The target, a YlxR family protein from Pseudomonadota, offers a binder a surface with two characters. One part is greasy: strands that expose leucine, phenylalanine, valine and proline side chains. Beside it runs a loop rich in small residues, where much of what a binder meets is bare backbone, with polar groups that need hydrogen-bonding partners. Charge matters too, since the target carries many lysines and arginines, with a few acidic residues among them. A binder therefore has to bury hydrophobic surface while still satisfying the polar groups around it. Everything below is computed, not measured: the structures are models, and each verdict on binding is a prediction drawn from a modelled interface.

Target sequence: MTAIKHVPLRTCAGTGQKHPQSALLRFVNVQGVPTPEVMLGATRAPGRGVYVLPTPEALAAAVKRKAFANRIKTNRPPVGWDEILPFLKNR

Starting binder sequence: SEKEALINFAIDLQKIMAKVFRKLGNENLAKYFEDRAKMIEEKKEDYLKEGYIDFDFEEDKNHVINALKFFLEIYGEEIEKVLSQ

Here is the predicted structure of the unmutated complex.
Amino acid sequence: MTAIKHVPLRTCAGTGQKHPQSALLRFVNVQGVPTPEVMLGATRAPGRGVYVLPTPEALAAAVKRKAFANRIKTNRPPVGWDEILPFLKNR
Amino acid sequence: SEKEALINFAIDLQKIMAKVFRKLGNENLAKYFEDRAKMIEEKKEDYLKEGYIDFDFEEDKNHVINALKFFLEIYGEEIEKVLSQ
């Protein structure tokens, strides 16, 4: 029943909290657009990536913190940004 | 096998997202996901070879599931339209 799991922890660029790597998305620079990849082993896109929880809230926080500009050198909004903006507006 | 099913699903998910982005007019992202799907198709036999060390089933499964969750959360309607056609 009880099993020892040795899962690498990574920091979510949106929340700043550590999570198992298996709980995160990796965003890579696709011609200037931060894009989540469907990772399988050796098909992982080369270069640096930004890890973010797969939620609109974490993505928005990562954008606010300029995580994509700082880590993968793009100021373009990530995939999904235009779709989540209406849900992020506060009064 | 579970391994083969995961590989096929990862291919199919990327083909679906390519169609979504093409329908949305983003040809660069459509091509990106098409190219990624083709690359996995070309390497599938290698991934299925016993002893291939670059493939960790549990880790890769979770990564594919995370991508699915994200795409469904944000593009669920567009995915449904693609699957209905």
């Amino acid at each position: 029943m009880t099993a020892i799991k040795h899962v690498p922890l990574r920091t979510c660029a949106g929340t700043g909290q550590k999570h198992p790597q298996s709980a995160l998305l990796r965003f890579v620079n696709v011609q200037g657009v931060p894009t989540p990849e469907v990772m399988l082993g050796a098909t992982r896109a080369p270069g640096r990536g930004v890890y973010v929880l797969p939620t609109p809230e974490a993505l928005a926080a990562a954008v606010k913190r300029k995580a994509f500009a700082n880590r993968i050198k793009t100021n373009r909004p990530p995939v999904g940004w235009d779709e989540i903006l209406p849900f992020l507006k506060n009064r | 096998s579970e391994k083969e099913a995961l590989i096929n699903f990862a291919i199919d998910l990327q083909k679906i997202m390519a169609k979504v982005f093409r329908k949305l007019g983003n040809e660069n992202l459509a091509k990106y996901f098409e190219d990624r799907a083709k690359m996995i198709e070309e390497k599938k036999e290698d991934y299925l070879k016993e002893g291939y060390i670059d493939f960790d089933f549990e880790e890769d499964k979770n990564h594919v599931i995370n991508a699915l969750k994200f795409f469904l959360e944000i593009y669920g309607e567009e995915i449904e339209k693609v699957l209905s056609q």

The binder is an 85-residue minibinder that presents three helices. Helix 1 lies near target V38 and L40. Helix 2 runs from the strand residues V30 and T35 to the loop around T43, where binder R36 forms a salt bridge with target E37. Helix 3 covers the widest stretch, from S22 through L25, F27 and P36 to G80 and E83. This design is the first parent sequence.

## Candidate 1: Y75F

Y75 sits near the end of helix 3. Its ring lies against target V79 and E83, and its hydroxyl hydrogen-bonds to the backbone of G80. The swap to phenylalanine removes only that hydroxyl.

The change is predicted to be neutral, and the parent sequence stays as it was. F75 keeps its contacts with V79 and E83 but loses the hydrogen bond. Elsewhere, binder I7 now reaches L40, and Y47 hydrogen-bonds to the L40 backbone. The retained aromatic ring probably supplies most of what this position offers, with the new contacts perhaps covering the rest.

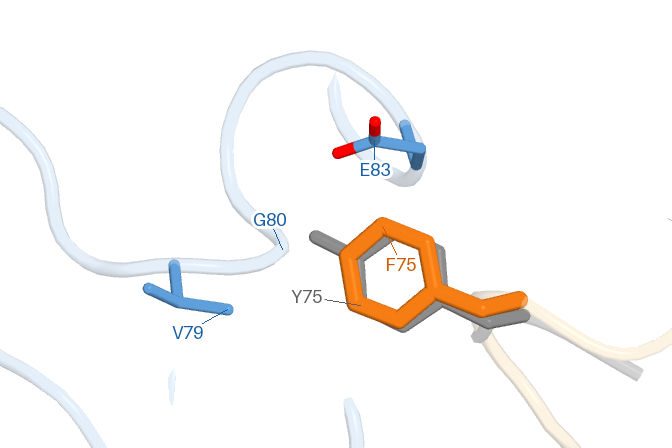
Close-up of Y75F, with the old side chain in gray, the new one in orange, and target residues V79, G80 and E83 in blue. The close-ups each come from a single predicted structure, whose polar contacts are dashed; the description keeps to bonds found in a majority of the models.

## Candidate 2: R36T and D60Y

This candidate makes two swaps. On helix 2, R36 pairs with target E37, hydrogen-bonds to the backbone of T43 and lies against T43. On helix 3, D60 touches L40 and hydrogen-bonds to the backbone of G41.

The pair comes out behind in the prediction and is not carried forward. T36 only grazes V38 and M39, while Y60 lies over M39 and L40. Binder H63 picks up contacts with E37 and V38, including a hydrogen bond to the E37 backbone, but N28 loses its hydrogen bond to Q31 and L29 drops away from V30 and T35. Threonine is short and uncharged, so the lost salt bridge is a likely contributor, though the two swaps cannot be separated.

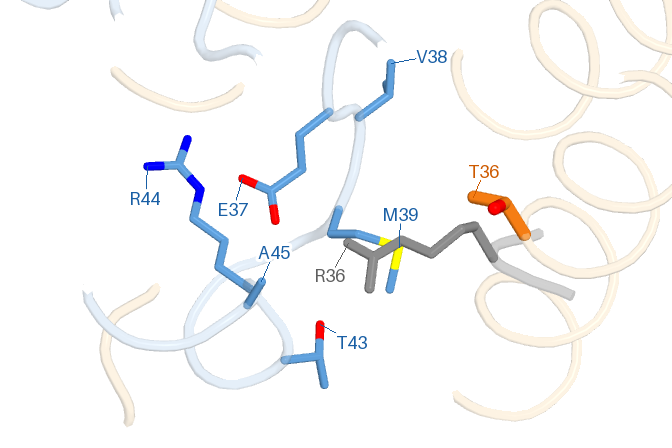
Close-up of R36T beside target residues E37, V38, M39, T43, R44 and A45.

## Candidate 3: Q14M and H63M

Both swaps bring in methionine. Q14, on helix 1, rests on target V38. H63, on helix 3, touches Q21, S22 and M39.

The double swap scores far below the parent sequence, which is retained. The model does not settle on a trustworthy placement for this variant, so there are no new contacts to interpret. Both swaps trade a polar side chain for a flexible, greasy one, which may suit this partly polar area poorly; which of them matters more is unknown.

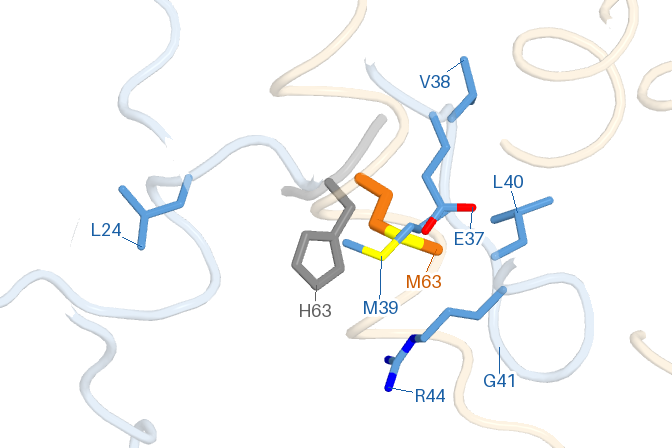
Close-up of H63M, with the variant laid onto the earlier design's pose, near target residues L24, E37, V38, M39, L40, G41 and R44.

## Candidate 4: F33Y

F33, on helix 2, rests its ring on target T35. The swap to tyrosine keeps the ring and adds a hydroxyl.

It is predicted to be beneficial, and Y33 becomes part of the parent sequence. The ring stays on T35, and the side chain now hydrogen-bonds to the backbone of P36. Nearby, binder R36 gains a hydrogen bond to T43, while D54 loses its contact with A42. The likely reason is that tyrosine keeps the aromatic contact and also satisfies a polar backbone group.

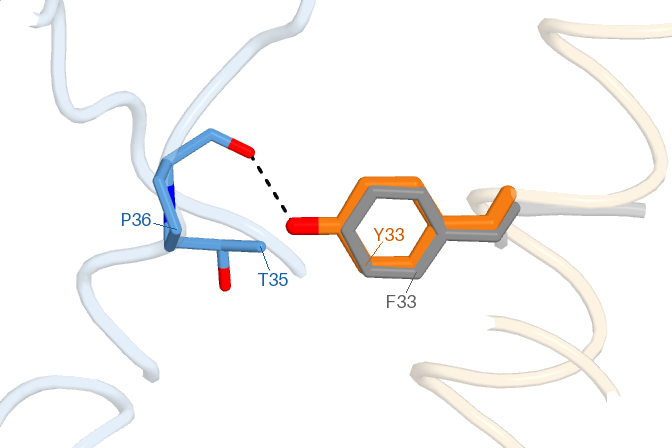
Close-up of F33Y beside target residues T35 and P36.

## Candidate 5: Y33H

The same position changes again, from tyrosine to histidine. Y33 currently lies on T35 and hydrogen-bonds to the P36 backbone.

Histidine makes a poorer predicted binder, so Y33 stays. H33 holds no lasting contact with the target. D54 returns to A42, but R36 loses its hydrogen bond to T43. Histidine's ring is smaller and more polar than tyrosine's and carries no hydroxyl, which probably explains why neither earlier contact survives.

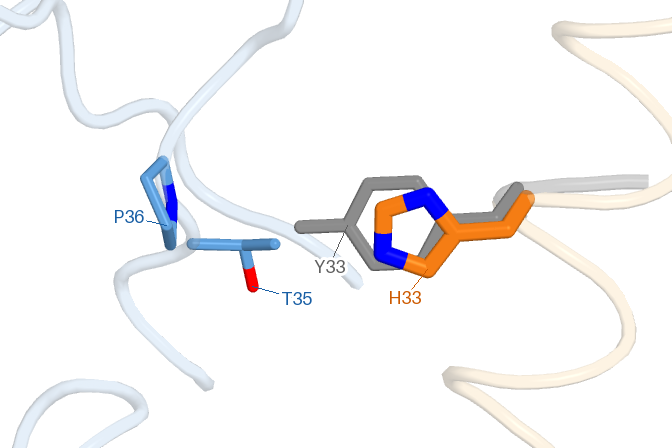
Close-up of Y33H beside target residues T35 and P36.

## Candidate 6: Q14D and V64I

Q14 again touches V38 from helix 1. V64, on helix 3, makes only glancing contact with V38, M39 and L40. The swaps put an acid at the first position and a slightly larger hydrophobic side chain at the second.

Together they are predicted to be strongly deleterious, and the parent sequence is unchanged. The modelled complex is too uncertain to show what either new side chain does. A negative charge facing hydrophobic V38 is a plausible liability, but the isoleucine could also contribute.

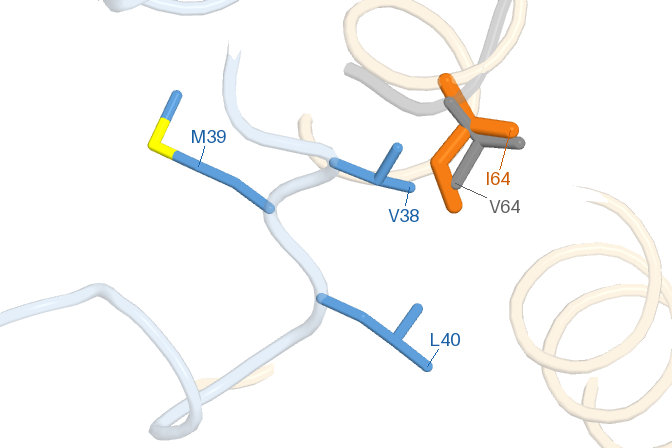
Close-up of V64I, with the variant laid onto the earlier design's pose, near target residues V38, M39 and L40.

## Candidate 7: H63D and F70L

H63 touches target Q21 and M39. Further along helix 3, F70 reaches into a greasy pocket formed by L25, F27, P36, P54, L59 and V79. The swaps introduce an acid and a smaller, non-aromatic side chain.

This candidate falls far behind the parent sequence and is dropped. D63 does form a salt bridge with target R44, as does binder E59, and Y75 gains contact with G80. L70, however, keeps only L25, F27 and P54 from the old set and adds T55. Binder L6 also leaves L40, and Y47 leaves T43. The new salt bridges evidently do not make up for the losses, and leucine's smaller surface may be part of the cause.

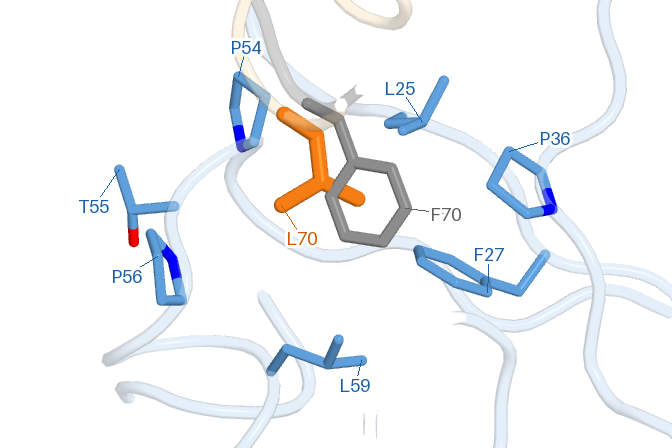
Close-up of F70L beside target residues L25, F27, P36, P54, T55, P56 and L59.

## Candidate 8: L13Y and F70M

L13, on helix 1, just grazes V38, while F70 fills the same greasy pocket as before. The swaps place a bulky aromatic at position 13 and a flexible methionine at position 70.

Predicted binding weakens sharply, and neither swap is kept. No dependable arrangement of the interface emerges, so the contacts cannot explain the result. Losing the aromatic ring at 70 is one possible cause; crowding from the larger side chain at 13 is another.

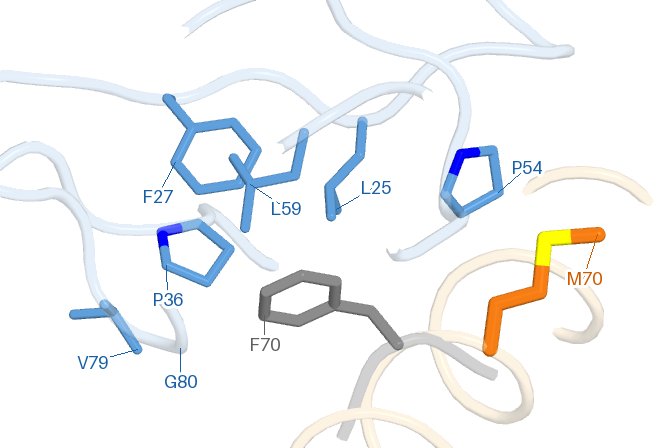
Close-up of F70M, with the variant laid onto the earlier design's pose, near target residues L25, F27, P36, P54, L59, V79 and G80.

## Candidate 9: N62E

N62, on helix 3, rests against target S22. The swap lengthens the side chain and adds a negative charge.

The prediction shows no real difference, so the parent sequence keeps N62. E62 stays on S22 and adds a hydrogen bond to it. In exchange, binder N66 loses its hydrogen bond to the L24 backbone, and F70 moves off V79. The gain and the losses may simply offset each other.

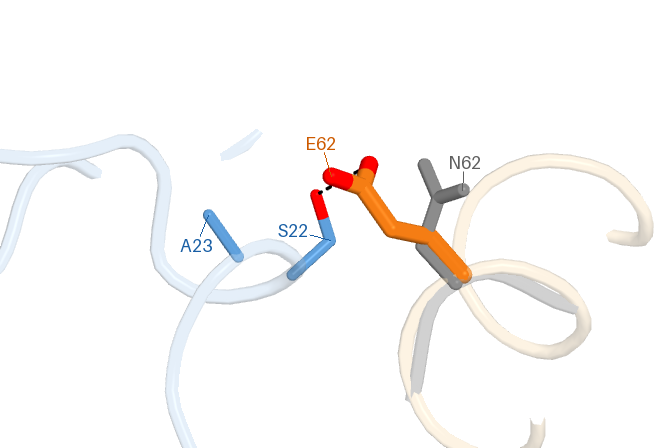
Close-up of N62E beside target residues S22 and A23.

## Candidate 10: Y47F and H63Y

Y47, at the end of helix 2, touches T43. H63, on helix 3, touches Q21 and M39. One swap removes a hydroxyl from an aromatic ring; the other replaces histidine with a larger aromatic.

The pair comes out ahead in the prediction, and both swaps enter the parent sequence. F47 now covers L40, A42 and T43, while Y63 lies on S22 and M39. Binder E59 gains contact with V7 and F71 with V38, though F70 loses V79. Greater aromatic coverage of the loop is the likely benefit, but the credit cannot be divided between the two.

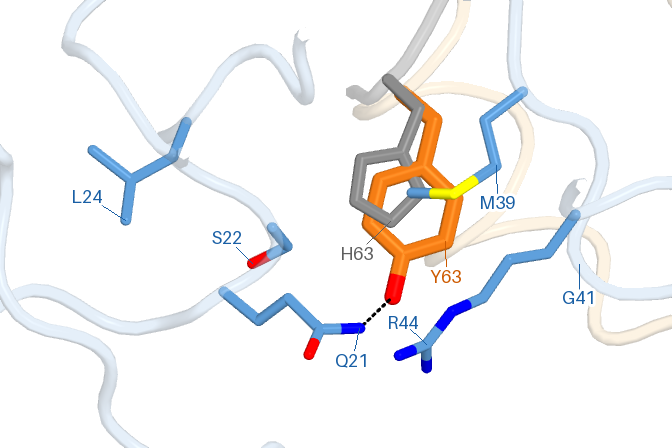
Close-up of H63Y beside target residues Q21, S22, L24, M39, G41 and R44.

## Candidate 11: A67G

A67 faces the target from helix 3, just brushing L25 and V38. The swap to glycine removes its only side-chain carbon.

The variant scores below the parent sequence, and A67 remains. G67 brushes the same two residues, and binder F55 even gains contact with L40, so the contacts do not explain the drop. Glycine generally makes a helix more flexible, which is a reasonable suspicion here.

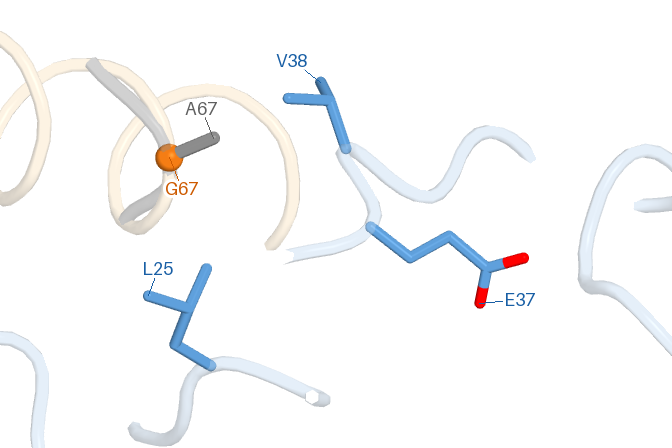
Close-up of A67G beside target residues L25, E37 and V38.

## Candidate 12: I74Q

I74, near the end of helix 3, lies against G80, E83 and I84. Glutamine is of similar length but polar.

The swap is predicted to weaken binding and is not adopted. Q74 holds on to G80 and E83 but loses I84. Around it, L29 leaves V79, F70 trades P54 for V79, and Y75 leaves E83. A polar side chain is probably a poor match for hydrophobic I84.

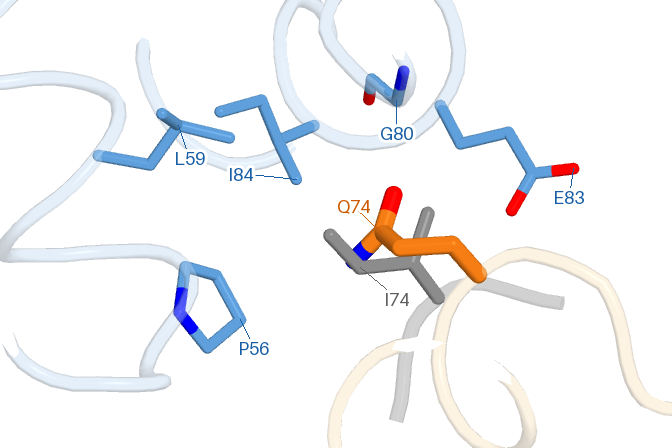
Close-up of I74Q beside target residues P56, L59, G80, E83 and I84.

## Candidate 13: E59M and Y75E

E59, at the start of helix 3, touches V7 and hydrogen-bonds to S22. At the other end of the helix, Y75 lies on V79 and E83 and hydrogen-bonds to both E83 and the G80 backbone. The swaps remove a charge at one end and introduce one at the other.

The combination is a far poorer predicted binder, and the parent sequence stands. Its modelled pose is not reliable enough to assign new contacts. Putting a glutamate near target E83 invites repulsion between like charges, although the loss of E59 could matter as well.

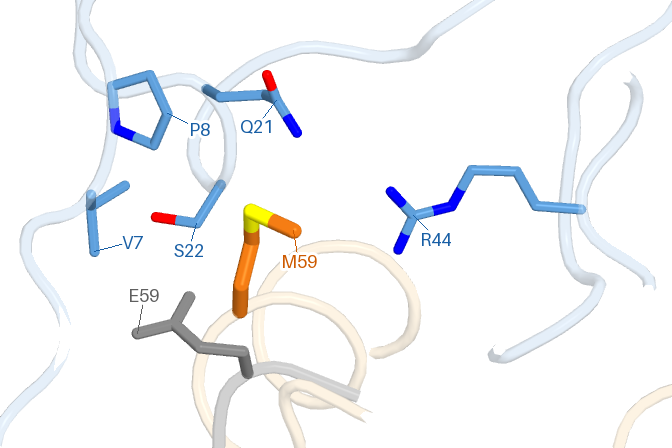
Close-up of E59M beside target residues V7, P8, Q21, S22 and R44.

## Candidate 14: Y32I

Y32, on helix 2, spreads its ring over target V30 and T35. Isoleucine is hydrophobic too, but smaller and not aromatic.

This swap is predicted to be deleterious, so Y32 stays. I32 merely skims V30, Q31 and V33. L13 leaves V38, L29 leaves V30, and N28 loses its hydrogen bond to Q31. Some contacts appear in return: I7 on L40, and R36 on M39 and hydrogen-bonded to the P36 backbone. Isoleucine is probably too small to cover the strand as the tyrosine ring does.

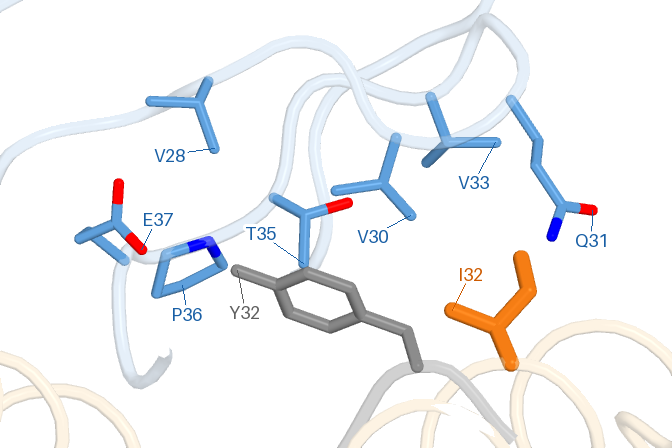
Close-up of Y32I beside target residues V28, V30, Q31, V33, T35, P36 and E37.

## Candidate 15: N62L

N62 still rests on S22. This time the swap brings in a hydrophobic side chain.

Predicted binding is essentially unchanged, and N62 is kept. L62 remains on S22, while E59 loses its contact with V7. With only one target residue in reach, the side chain here probably has little influence.

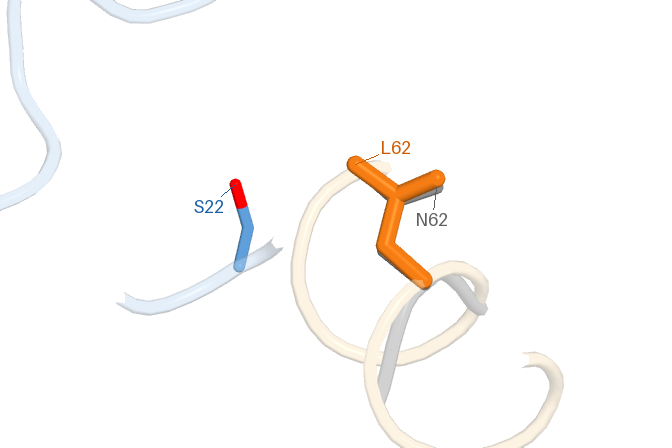
Close-up of N62L beside target residue S22.

## Candidate 16: F47L and N66Y

F47 covers L40, A42 and T43. N66, on helix 3, hydrogen-bonds to the backbone of S22 and touches P54. The swaps shrink the first side chain and greatly enlarge the second.

The result lies far below the parent sequence, which is retained. L47 keeps only T43. Y66 touches S22, A23 and P54 but no longer makes the hydrogen bond. Binder F55 gains L40, and E59 loses V7. The lost aromatic coverage and the lost hydrogen bond are both plausible causes, and this candidate cannot tell them apart.

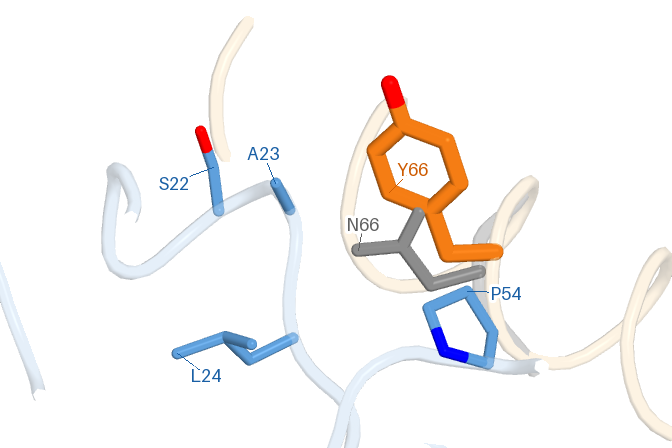
Close-up of N66Y beside target residues S22, A23, L24 and P54.

## Candidate 17: Q14N

Q14 touches V38 from helix 1. Asparagine carries the same amide group on a shorter side chain.

The swap is predicted to strengthen binding, and N14 joins the parent sequence. N14 stays on V38 and now also hydrogen-bonds to its backbone. Elsewhere, R36 reaches A45, and D56 forms a salt bridge with target K5. The shorter amide probably fits better here, satisfying the backbone without giving up the contact with V38.

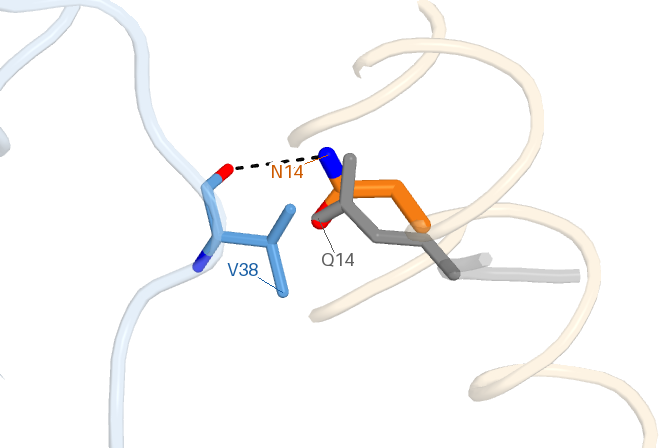
Close-up of Q14N beside target residue V38.

## The best design

The best design overall is the parent sequence with N14 included. It differs from the start by F33Y, Y47F, H63Y and Q14N, and it scores far above it in the prediction. In its model, Y63 also hydrogen-bonds to the backbones of R26 and E37.

Final binder sequence: SEKEALINFAIDLNKIMAKVFRKLGNENLAKYYEDRAKMIEEKKEDFLKEGYIDFDFEEDKNYVINALKFFLEIYGEEIEKVLSQ

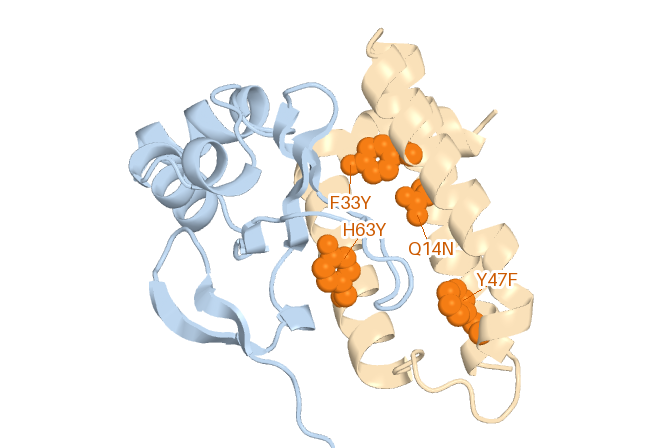
The whole final complex, with the target in pale blue, the binder in pale orange, and the side chains that differ from the start shown as orange spheres.

## What this target wants from a binder

The predictions favor aromatic side chains that cover the greasy strands, ideally with a polar group to meet the backbone nearby. Position 33 gives the clearest case: tyrosine beats both phenylalanine and histidine. Position 32 also favors tyrosine over isoleucine. At 75 the ring seems to matter more than the hydroxyl, since phenylalanine does about as well. Phenylalanine at 70 looks important, because both candidates that replace it fall far behind, though each carries a second swap.

Around the V38 to T43 loop, the predictions favor a short amide at 14, where asparagine beats glutamine. Tyrosine at 63 and phenylalanine at 47 do well together, but their separate shares are unknown. R36, facing E37, and D60, facing the G41 backbone, look worth keeping, although they were only tested together. The same caution applies to E59 and N66, which hydrogen-bond at S22.

On helix 3, position 74 favors a hydrophobic side chain against I84, and 67 favors alanine over glycine. Position 62 tolerates asparagine, glutamate or leucine, so it is a good place to adjust other properties.

What to avoid is a polar side chain against I84, or a small one where a ring covers the strand. Acids at 14, 63 and 75, and methionine at 14, 59, 63 and 70, appear only in candidates that fall far behind. Each of those was paired with another swap, so they are better treated as warnings than as rules.